# Designing a minibinder against putative RNase AF_0947

The target is putative RNase AF_0947 from Archaeoglobus fulgidus.

Target sequence: MRRRRYLEKLEWVEREINFATEHAMSDEVRKRAVLYSIMTAVEVVMDIVAMLVKDLGKQVEDDYTNISKLLEECVIEESEAELLRRYNGLRNAIAHHYNHLDLSKVERALTQLDELYEVAVKLVKTADKLAG

Starting binder sequence: MSARERAEERFEEYLEEYGTEEIADRVFVAYGEGSRERAKDRDDDEADEYREQGRELLEAVLEELDE

This is the structural model for those sequences.
């Protein structure tokens, strides 16, 4: 059951990353659709992070703290933690500061979505090993 | 009732009052941040259902633009 939930989360991330890379932000509707995909994909990656923190027997806290816990447990490396923090910051900007959003940051983030997905896969594989 | 069926009903209601840009904005606001607030446990299906409904609404708006 828990493994199924990790896999469902990972499927969402993949689906939304594909959507975000297949559509241009050519008008306000498409811009919102792409940003929704980025925002919810990152949200779901943070769900995976929190789920793994709990499965490691640690207390689940805010997203930034949870990322730091995975780094402390050597589940992820410094570069992966930095990537997760950067995307979490972007997700917060999309959700809370839309009118001041720097689209150049979004365009850069679009080029790194494969790396985000690879980290999410690594987390799900770690969770699977813990169950075994 | 599926997320697509729920989205179709809501989309028809929105089209009676709003243009496509406003619908997209309302979906973005309502279903993005709100999905996390509805989930008390990060493993909860409820947030996933809201995210899916938001996705289906945005796809319906995009289909309307392409017509």
């Amino acid at each position: 059951m828990r493994r199924r939930r990790y896999l469902e989360k990972l499927e969402w991330v993949e689906r939304e990353i594909n959507f975000a890379t297949e559509h241009a932000m050519s008008d306000e509707v498409r811009k919102r659709a792409v940003l929704y995909s980025i925002m919810t994909a990152v949200e779901v990656v943070m769900d995976i992070v929190a789920m793994l923190v709990k499965d490691l027997g640690k207390q689940v806290e805010d997203d930034y703290t949870n990322i730091s816990k995975l780094l402390e447990e050597c589940v992820i490396e410094e570069s992966e933690a930095e990537l997760l923090r950067r995307y979490n910051g972007l997700r917060n900007a999309i959700a809370h500061h839309y009118n001041h959003l720097d689209l150049s940051k979004v365009e850069r983030a679009l080029t790194q979505l494969d790396e985000l997905y690879e980290v999410a896969v690594k987390l799900v594989k770690t969770a699977d090993k813990l169950a075994g | 009732m599926s997320a697509r069926e729920r989205a179709e009903e809501r989309f028809e209601e929105y089209l009676e009052e709003y243009g496509t840009e406003e619908i997209a904005d309302r979906v973005f606001v309502a279903y993005g941040e709100g999905s996390r607030e509805r989930a008390k446990d990060r493993d909860d299906d409820e947030a996933d259902e809201y995210r899916e409904q938001g996705r289906e609404l945005l796809e319906a708006v995009l289909e309307e633009l392409d017509e």

All structures and binding outcomes here are computed predictions, so experiments might show something different.

## Gly32 to Ala, Arg51 to Phe, Leu62 to Ile

I'd call these binder substitutions neutral for predicted binding, so the starting design stays. Phe51 keeps contact with target Trp12 but cannot make arginine's salt bridges to target Glu43 and Asp47. Ala32 adds a methyl against target Met39, while Ile62 trades target Phe19 for His23. Gains and losses may cancel.

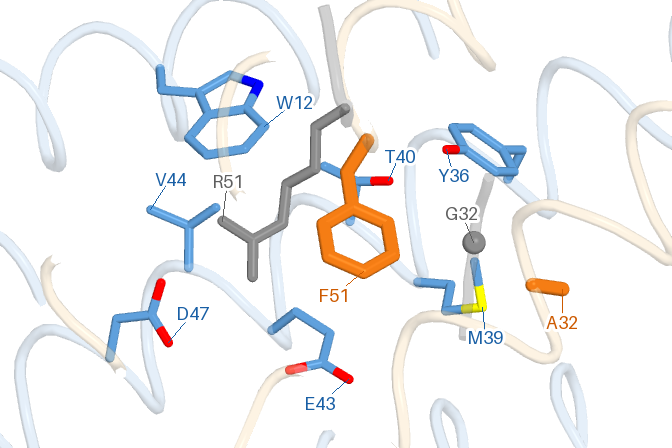
Arg51 to Phe and Gly32 to Ala (old side chains gray, new orange), with target residues including Trp12, Met39 and Glu43 in blue. In every panel, a dashed line is a polar contact in that particular model; a bond that most other predictions lack is treated as absent in the text.

## Ile23 to Val, Arg42 to Val

Adding this pair to the binder is predicted to weaken binding, and neither is kept. Arg42 forms salt bridges with target Asp47 and Asp63, whereas Val42 finds no lasting partner here. That loss may matter, but an indirect effect from binder position 23, which has no stable target contact, remains possible.

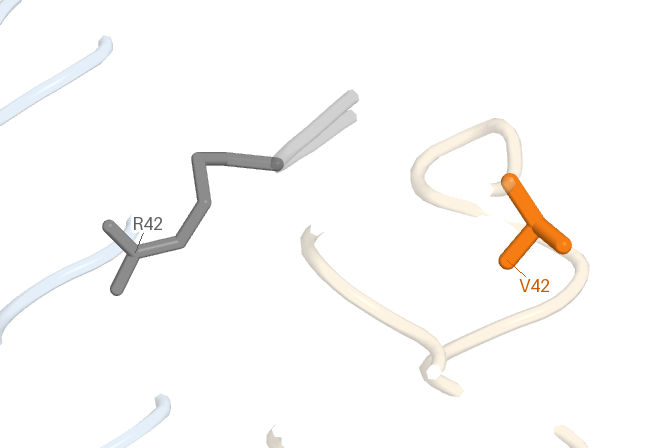
Arg42 to Val, with the old binder laid onto the new pose.

## Phe28 to Val, Arg36 to Glu, Gly54 to Ala

With these substitutions, the modelled complex seems far more loosely bound, and they are dropped. The binder cannot be placed reliably, so only the old contacts offer clues. Valine may be too small to cover target Leu35, Tyr36, Met39 and Ile94 as Phe28 does, and Glu36 reverses a charge that pairs with target Asp63.

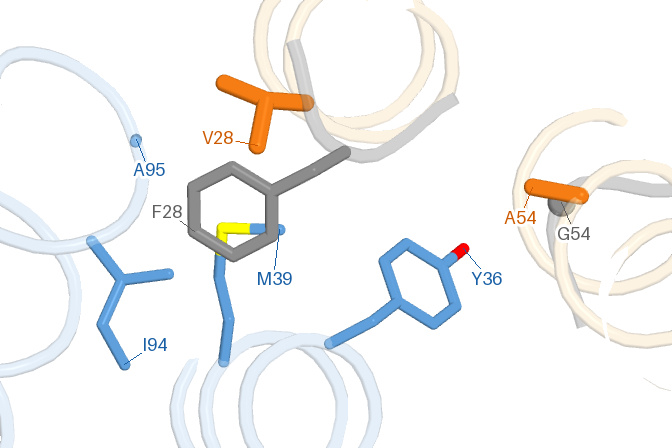
Phe28 to Val and Gly54 to Ala near target Tyr36, Met39 and Ile94, with the old binder laid onto the new pose.

## Thr20 to Pro, Ser35 to Glu, Arg51 to Phe

These substitutions leave the binder's predicted hold about as it was, and none is kept. Glu35 exchanges serine's hydrogen bond to target Glu43 for a salt bridge to target Arg91 and a hydrogen bond to His96. Perhaps offsetting this, binder position 51 loses its salt bridges and Phe28 loses much of its packing.

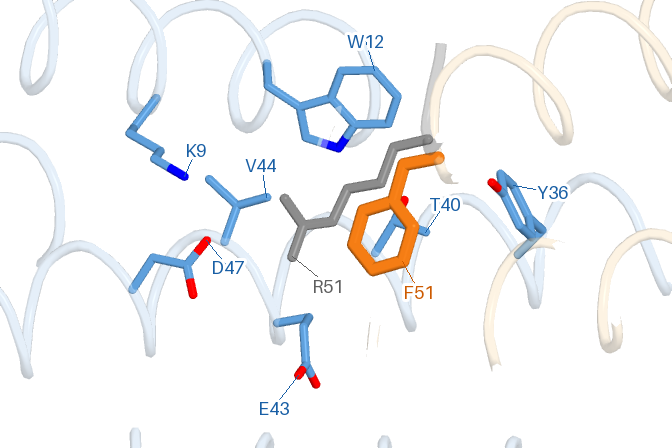
Arg51 to Phe beside target Trp12, Thr40, Glu43 and Val44.

## Arg42 to Val, Asp44 to Ser

This variant shows slightly better predicted binding and becomes the best design so far. Arginine's salt bridges go, but Val42 rests against target Ala50, and both new loop residues form backbone hydrogen bonds with target Arg5. Since Val42 fares worse alongside Val23, the accompanying substitution appears to matter.

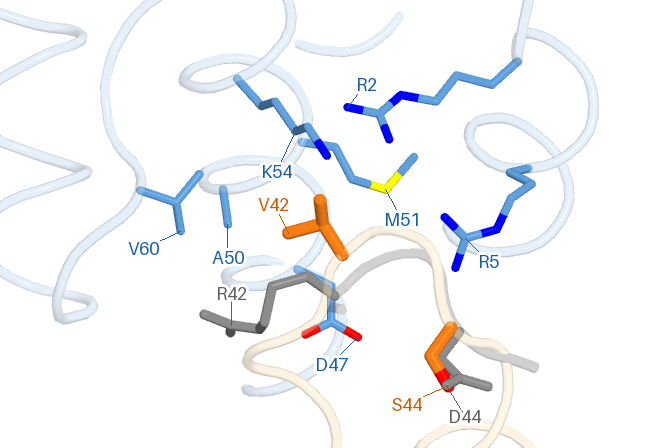
Arg42 to Val and Asp44 to Ser near target Arg5, Ala50 and Lys54.

## Arg36 to His, Leu65 to Glu

I'd call this pair neutral for predicted binding, and it is not carried forward. His36 replaces a salt bridge to target Asp63 with a hydrogen bond to target Arg91. Glu65 gives up leucine's packing on target Val29 and approaches the like-charged target Asp27, with no evident net cost.

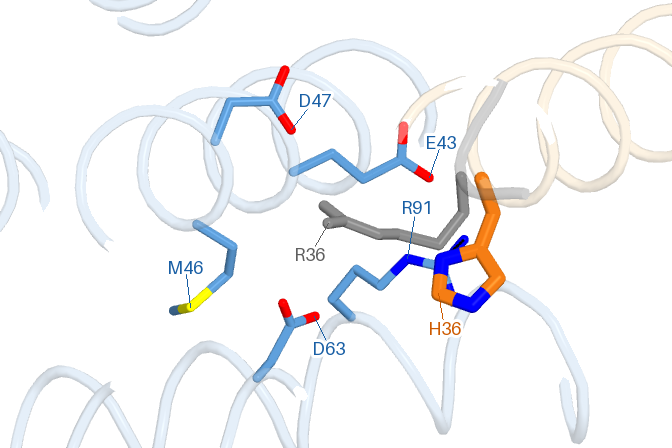
Arg36 to His near target Glu43, Asp63 and Arg91.

## Thr20 to Pro, Leu62 to Ile, Leu65 to Val

Adding these substitutions is expected to make binding slightly tighter, and all three join the best design so far. Pro20, like threonine, only grazes target Val29, while Val65 preserves the packing there. Ile62 keeps target Arg30 but loses Phe19 and Val29, and binder Leu58 gains target Ala33. These contacts do not clearly explain the improvement.

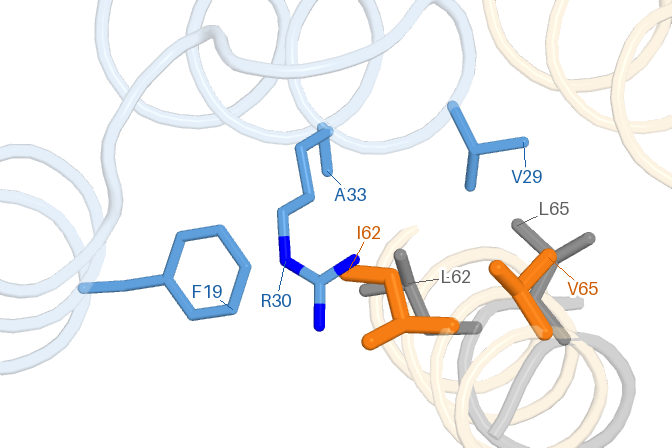
Leu62 to Ile and Leu65 to Val near target Phe19, Val29, Arg30 and Ala33.

## Tyr50 to Leu, Arg51 to Phe

With this pair, the modelled complex seems about as tightly bound, so neither is kept. Either side chain at binder position 50 merely brushes target Tyr36. Phe51 sacrifices arginine's salt bridges, but new packing may compensate: binder Val27 meets target Tyr36, and binder Tyr31 meets target Met39 and Thr40.

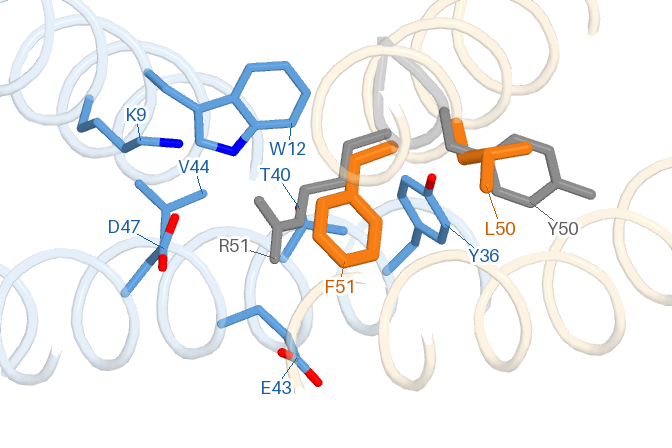
Arg51 to Phe and Tyr50 to Leu near target Trp12, Tyr36 and Thr40.

## Val29 to Glu, Tyr50 to Leu, Arg51 to Phe

These substitutions leave the predicted hold looser than in the best design so far, and are dropped. Only binder Val29 to Glu distinguishes this variant from the previous one, which implicates it in this setting. Valine lies against target Tyr98, and glutamate's loss of that contact may be the cost.

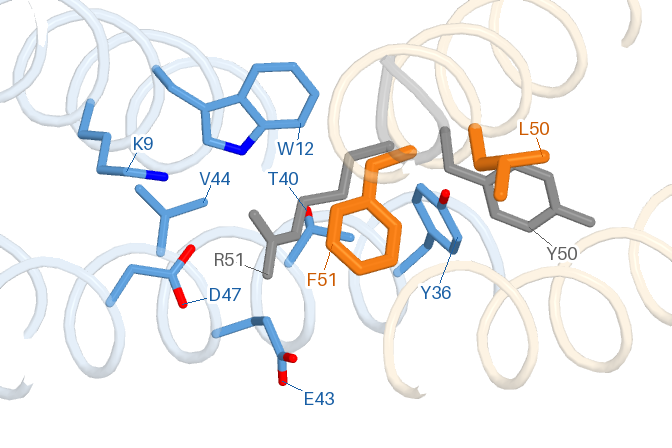
Arg51 to Phe and Tyr50 to Leu near target Tyr36, Glu43 and Asp47.

## Tyr50 to Leu, Val61 to Ala

This variant shows essentially unchanged predicted binding and is set aside. Leu50 stays marginal to the interface, and the shorter Ala61 scarcely reaches target Val29. Valine's packing there therefore seems dispensable, or is offset by binder Glu21, which now touches the same residue.

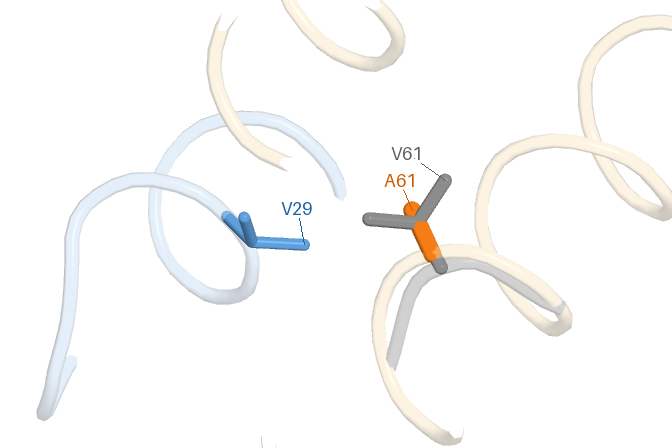
Val61 to Ala beside target Val29.

## Val29 to Glu, Gly32 to Ala, Val42 to Arg

I'd call this combination neutral for predicted binding, and it is not kept. Arg42 recovers its salt bridges to target Asp47 and Asp63, while binder Asp43 loses one to target Lys54. Ala32 meets target Met39. This time Glu29 keeps valine's packing on target Tyr98 and adds a hydrogen bond, which may be why it is tolerated.

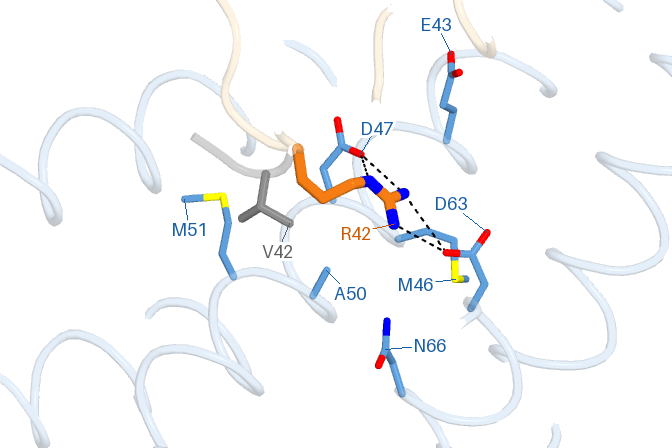
Val42 to Arg near target Asp47, Ala50 and Asp63.

## Tyr31 to Ala, Arg51 to Phe

Adding this pair is predicted to make little difference to binding, so the best design so far stands. Ala31 still touches target Tyr36, suggesting that the binder needs no ring there. Phe51 retains packing on target Trp12, Thr40 and Val44, while binder Arg38 takes over the salt bridge to target Glu43.

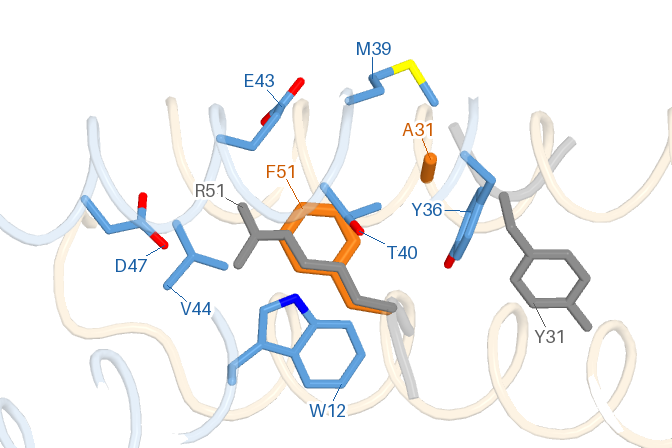
Arg51 to Phe and Tyr31 to Ala near target Trp12, Tyr36 and Met39.

## Asp25 to Tyr, Asp45 to Gln, Arg51 to Lys

With these substitutions, the modelled complex seems about as tightly bound, and none is adopted. Lys51, still positive, preserves the salt bridges to target Glu43 and Asp47. Tyr25 lies against target Arg32 instead of pairing with its charge, and Gln45 gives up a salt bridge to target Arg5. Neither lost bridge appears essential here.

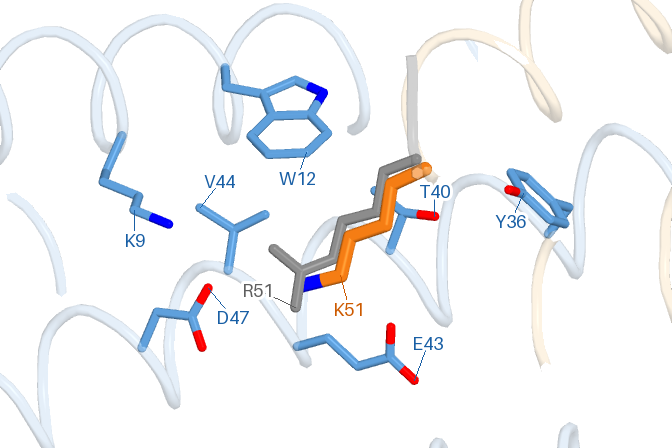
Arg51 to Lys beside target Trp12, Glu43 and Asp47.

## Tyr31 to Ala, Arg51 to Phe, Glu59 to Asn

This combination leaves the predicted hold much as it was and is set aside. Ala31 again keeps target Tyr36, and Phe51 keeps its packing without the salt bridges. Asn59, like glutamate, only skims target Phe19, so exchanging these polar side chains seems to achieve little.

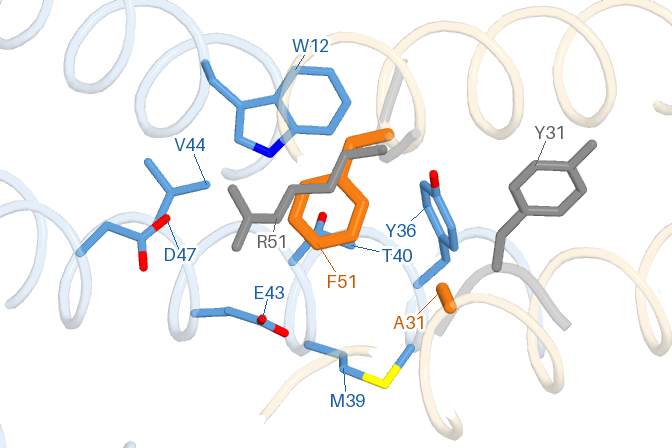
Arg51 to Phe and Tyr31 to Ala near target Tyr36, Thr40 and Val44.

## Glu8 to Ala, Tyr14 to Trp, Arg51 to Phe

This variant shows roughly unchanged predicted binding and is not kept. Positions 8 and 14, in the binder's first helix, have no lasting target contact before or after. Phe51 again lies against target Trp12, Thr40 and Val44, suggesting that this site accepts nonpolar bulk in place of charge.

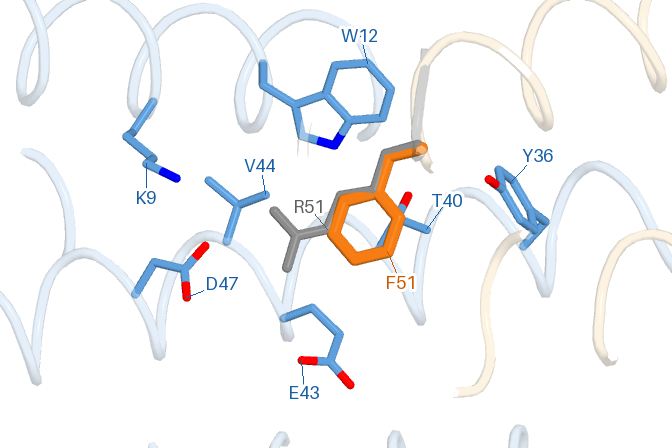
Arg51 to Phe beside target Trp12, Thr40 and Val44.

## Gly32 to Ala, Tyr50 to Leu

I'd call this pair neutral for predicted binding, and neither is carried forward. Ala32 reaches target Met39 and Ala95, where glycine offers little, and Leu50 remains peripheral. Contacts with target Val29, Arg30 and Ala33 lapse elsewhere, so packing may simply be redistributed.

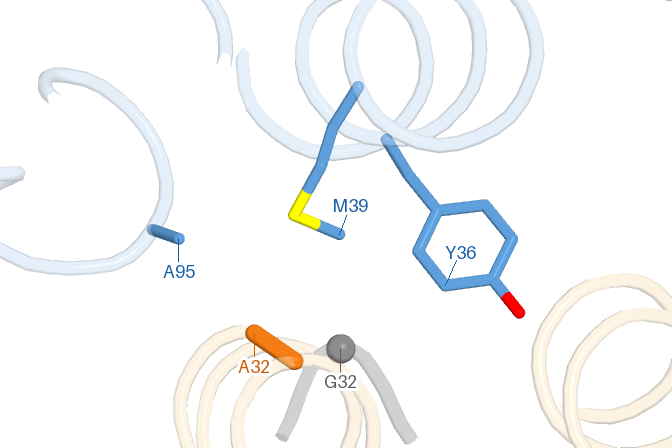
Gly32 to Ala beside target Tyr36, Met39 and Ala95.

## Phe28 to Met, Arg51 to Trp

Adding these substitutions is expected to weaken binding, and both are dropped. Met28 keeps target Leu35 and Tyr36 but loses Met39, Ile94 and Tyr98. Trp51 makes much the same contacts as the tolerated Phe51. The missing ring at binder position 28 is thus the likelier cause, although tryptophan's bulk could contribute.

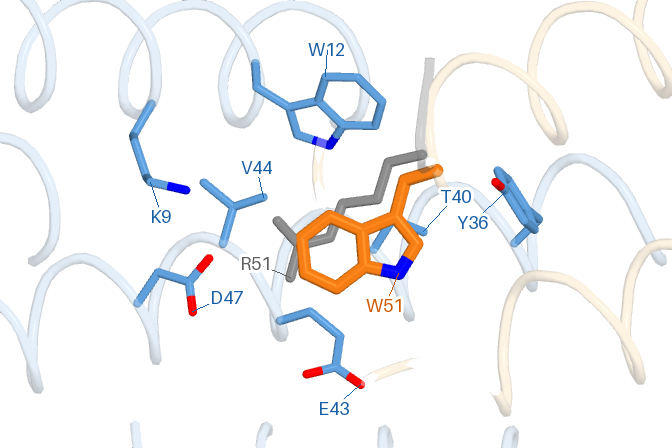
Arg51 to Trp beside target Trp12, Thr40 and Glu43.

## Tyr14 to Trp, Lys40 to Ala, Glu59 to Leu

With these substitutions, the modelled complex seems more tightly bound, and this becomes the best design so far. Leu59 settles against target Phe19, which glutamate hardly reaches, giving the aromatic ring a nonpolar partner. Binder positions 14 and 40 have no stable target contact either way. Leu59 is therefore the likeliest contributor, though no variant isolates it.

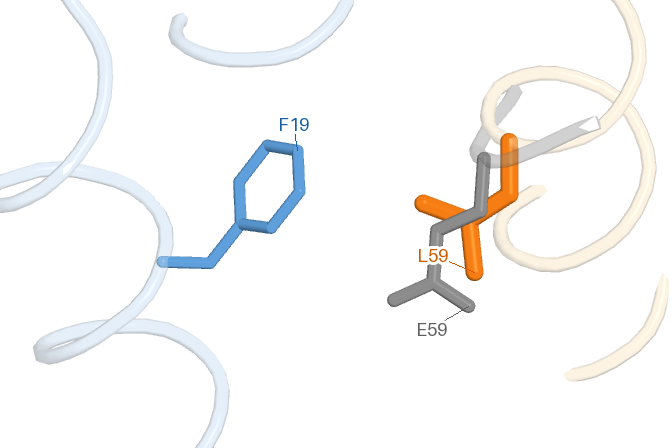
Glu59 to Leu beside target Phe19.

## Asp25 to Trp, Arg36 to His, Asp48 to Arg

These substitutions leave the predicted hold far looser than in the best design so far, and are dropped. Trp25 loses the salt bridge to target Arg32, Arg48 loses the one to target Lys9, and binder Phe28 slips off target Tyr36 and Met39. These losses apparently outweigh His36's new hydrogen bonds to target Arg91 and His96. Since His36 and an aromatic residue at position 25 occur in neutral variants, the charge reversal at 48 is the main suspect.

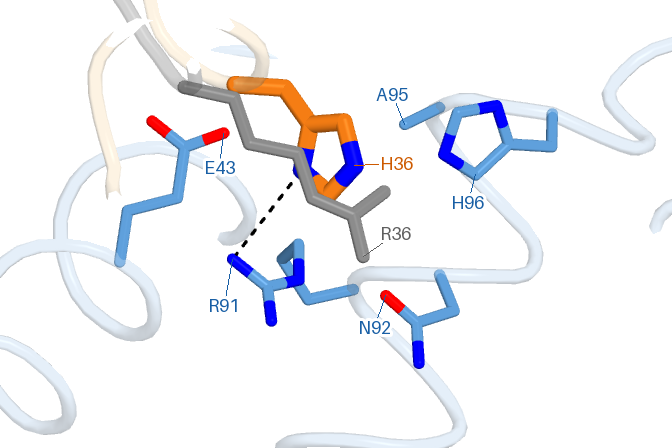
Arg36 to His near target Glu43, Arg91 and His96.

## The final design

The best design overall has this sequence: MSARERAEERFEEWLEEYGPEEIADRVFVAYGEGSRERAADVDSDEADEYREQGRELLLAVIEEVDE

It carries Tyr14 to Trp, Thr20 to Pro, Lys40 to Ala, Arg42 to Val, Asp44 to Ser, Glu59 to Leu, Leu62 to Ile and Leu65 to Val. Its predicted binding is far better than the starting design's, with moderate confidence in the modelled interface.

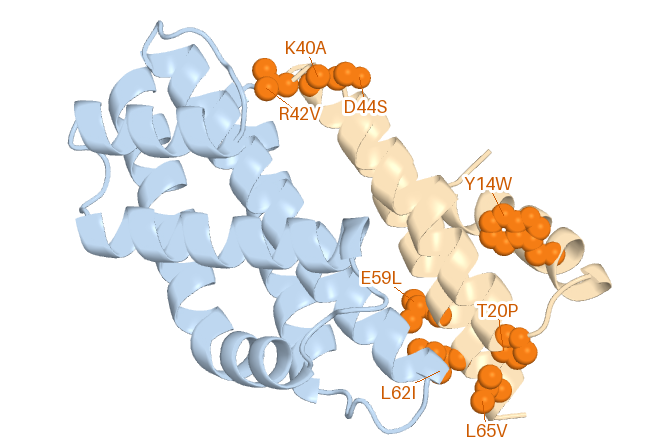
The whole final complex, with the target pale blue, the binder pale orange and side chains that differ from the start as orange spheres.

## What this target wants from a binder

The predictions favor nonpolar packing from the binder's second and third helices. An aromatic Phe28 covers target Leu35, Tyr36 and Met39, with binder Val27 and Leu58 also meeting Tyr36. A nonpolar side chain at binder position 59 appears to suit target Phe19.

They also favor keeping acidic residues opposite the target's positive charges, notably binder Asp48 against target Lys9. Binder Asp43, Glu52 and Asp66 pair similarly, and binder Arg55 pairs with target Glu16, though none of these four is varied. Binder position 51 packs on target Trp12 and accepts arginine, lysine or phenylalanine, with no evident gain from switching. In the binder's loop, Val42 with Ser44 is slightly favored.

The predictions argue against replacing binder Phe28 with valine or methionine, making position 48 positive, or combining Val23 with Val42, although each warning rests on substitutions made together. Glutamate at binder position 29 is a risk that depends on the accompanying substitutions.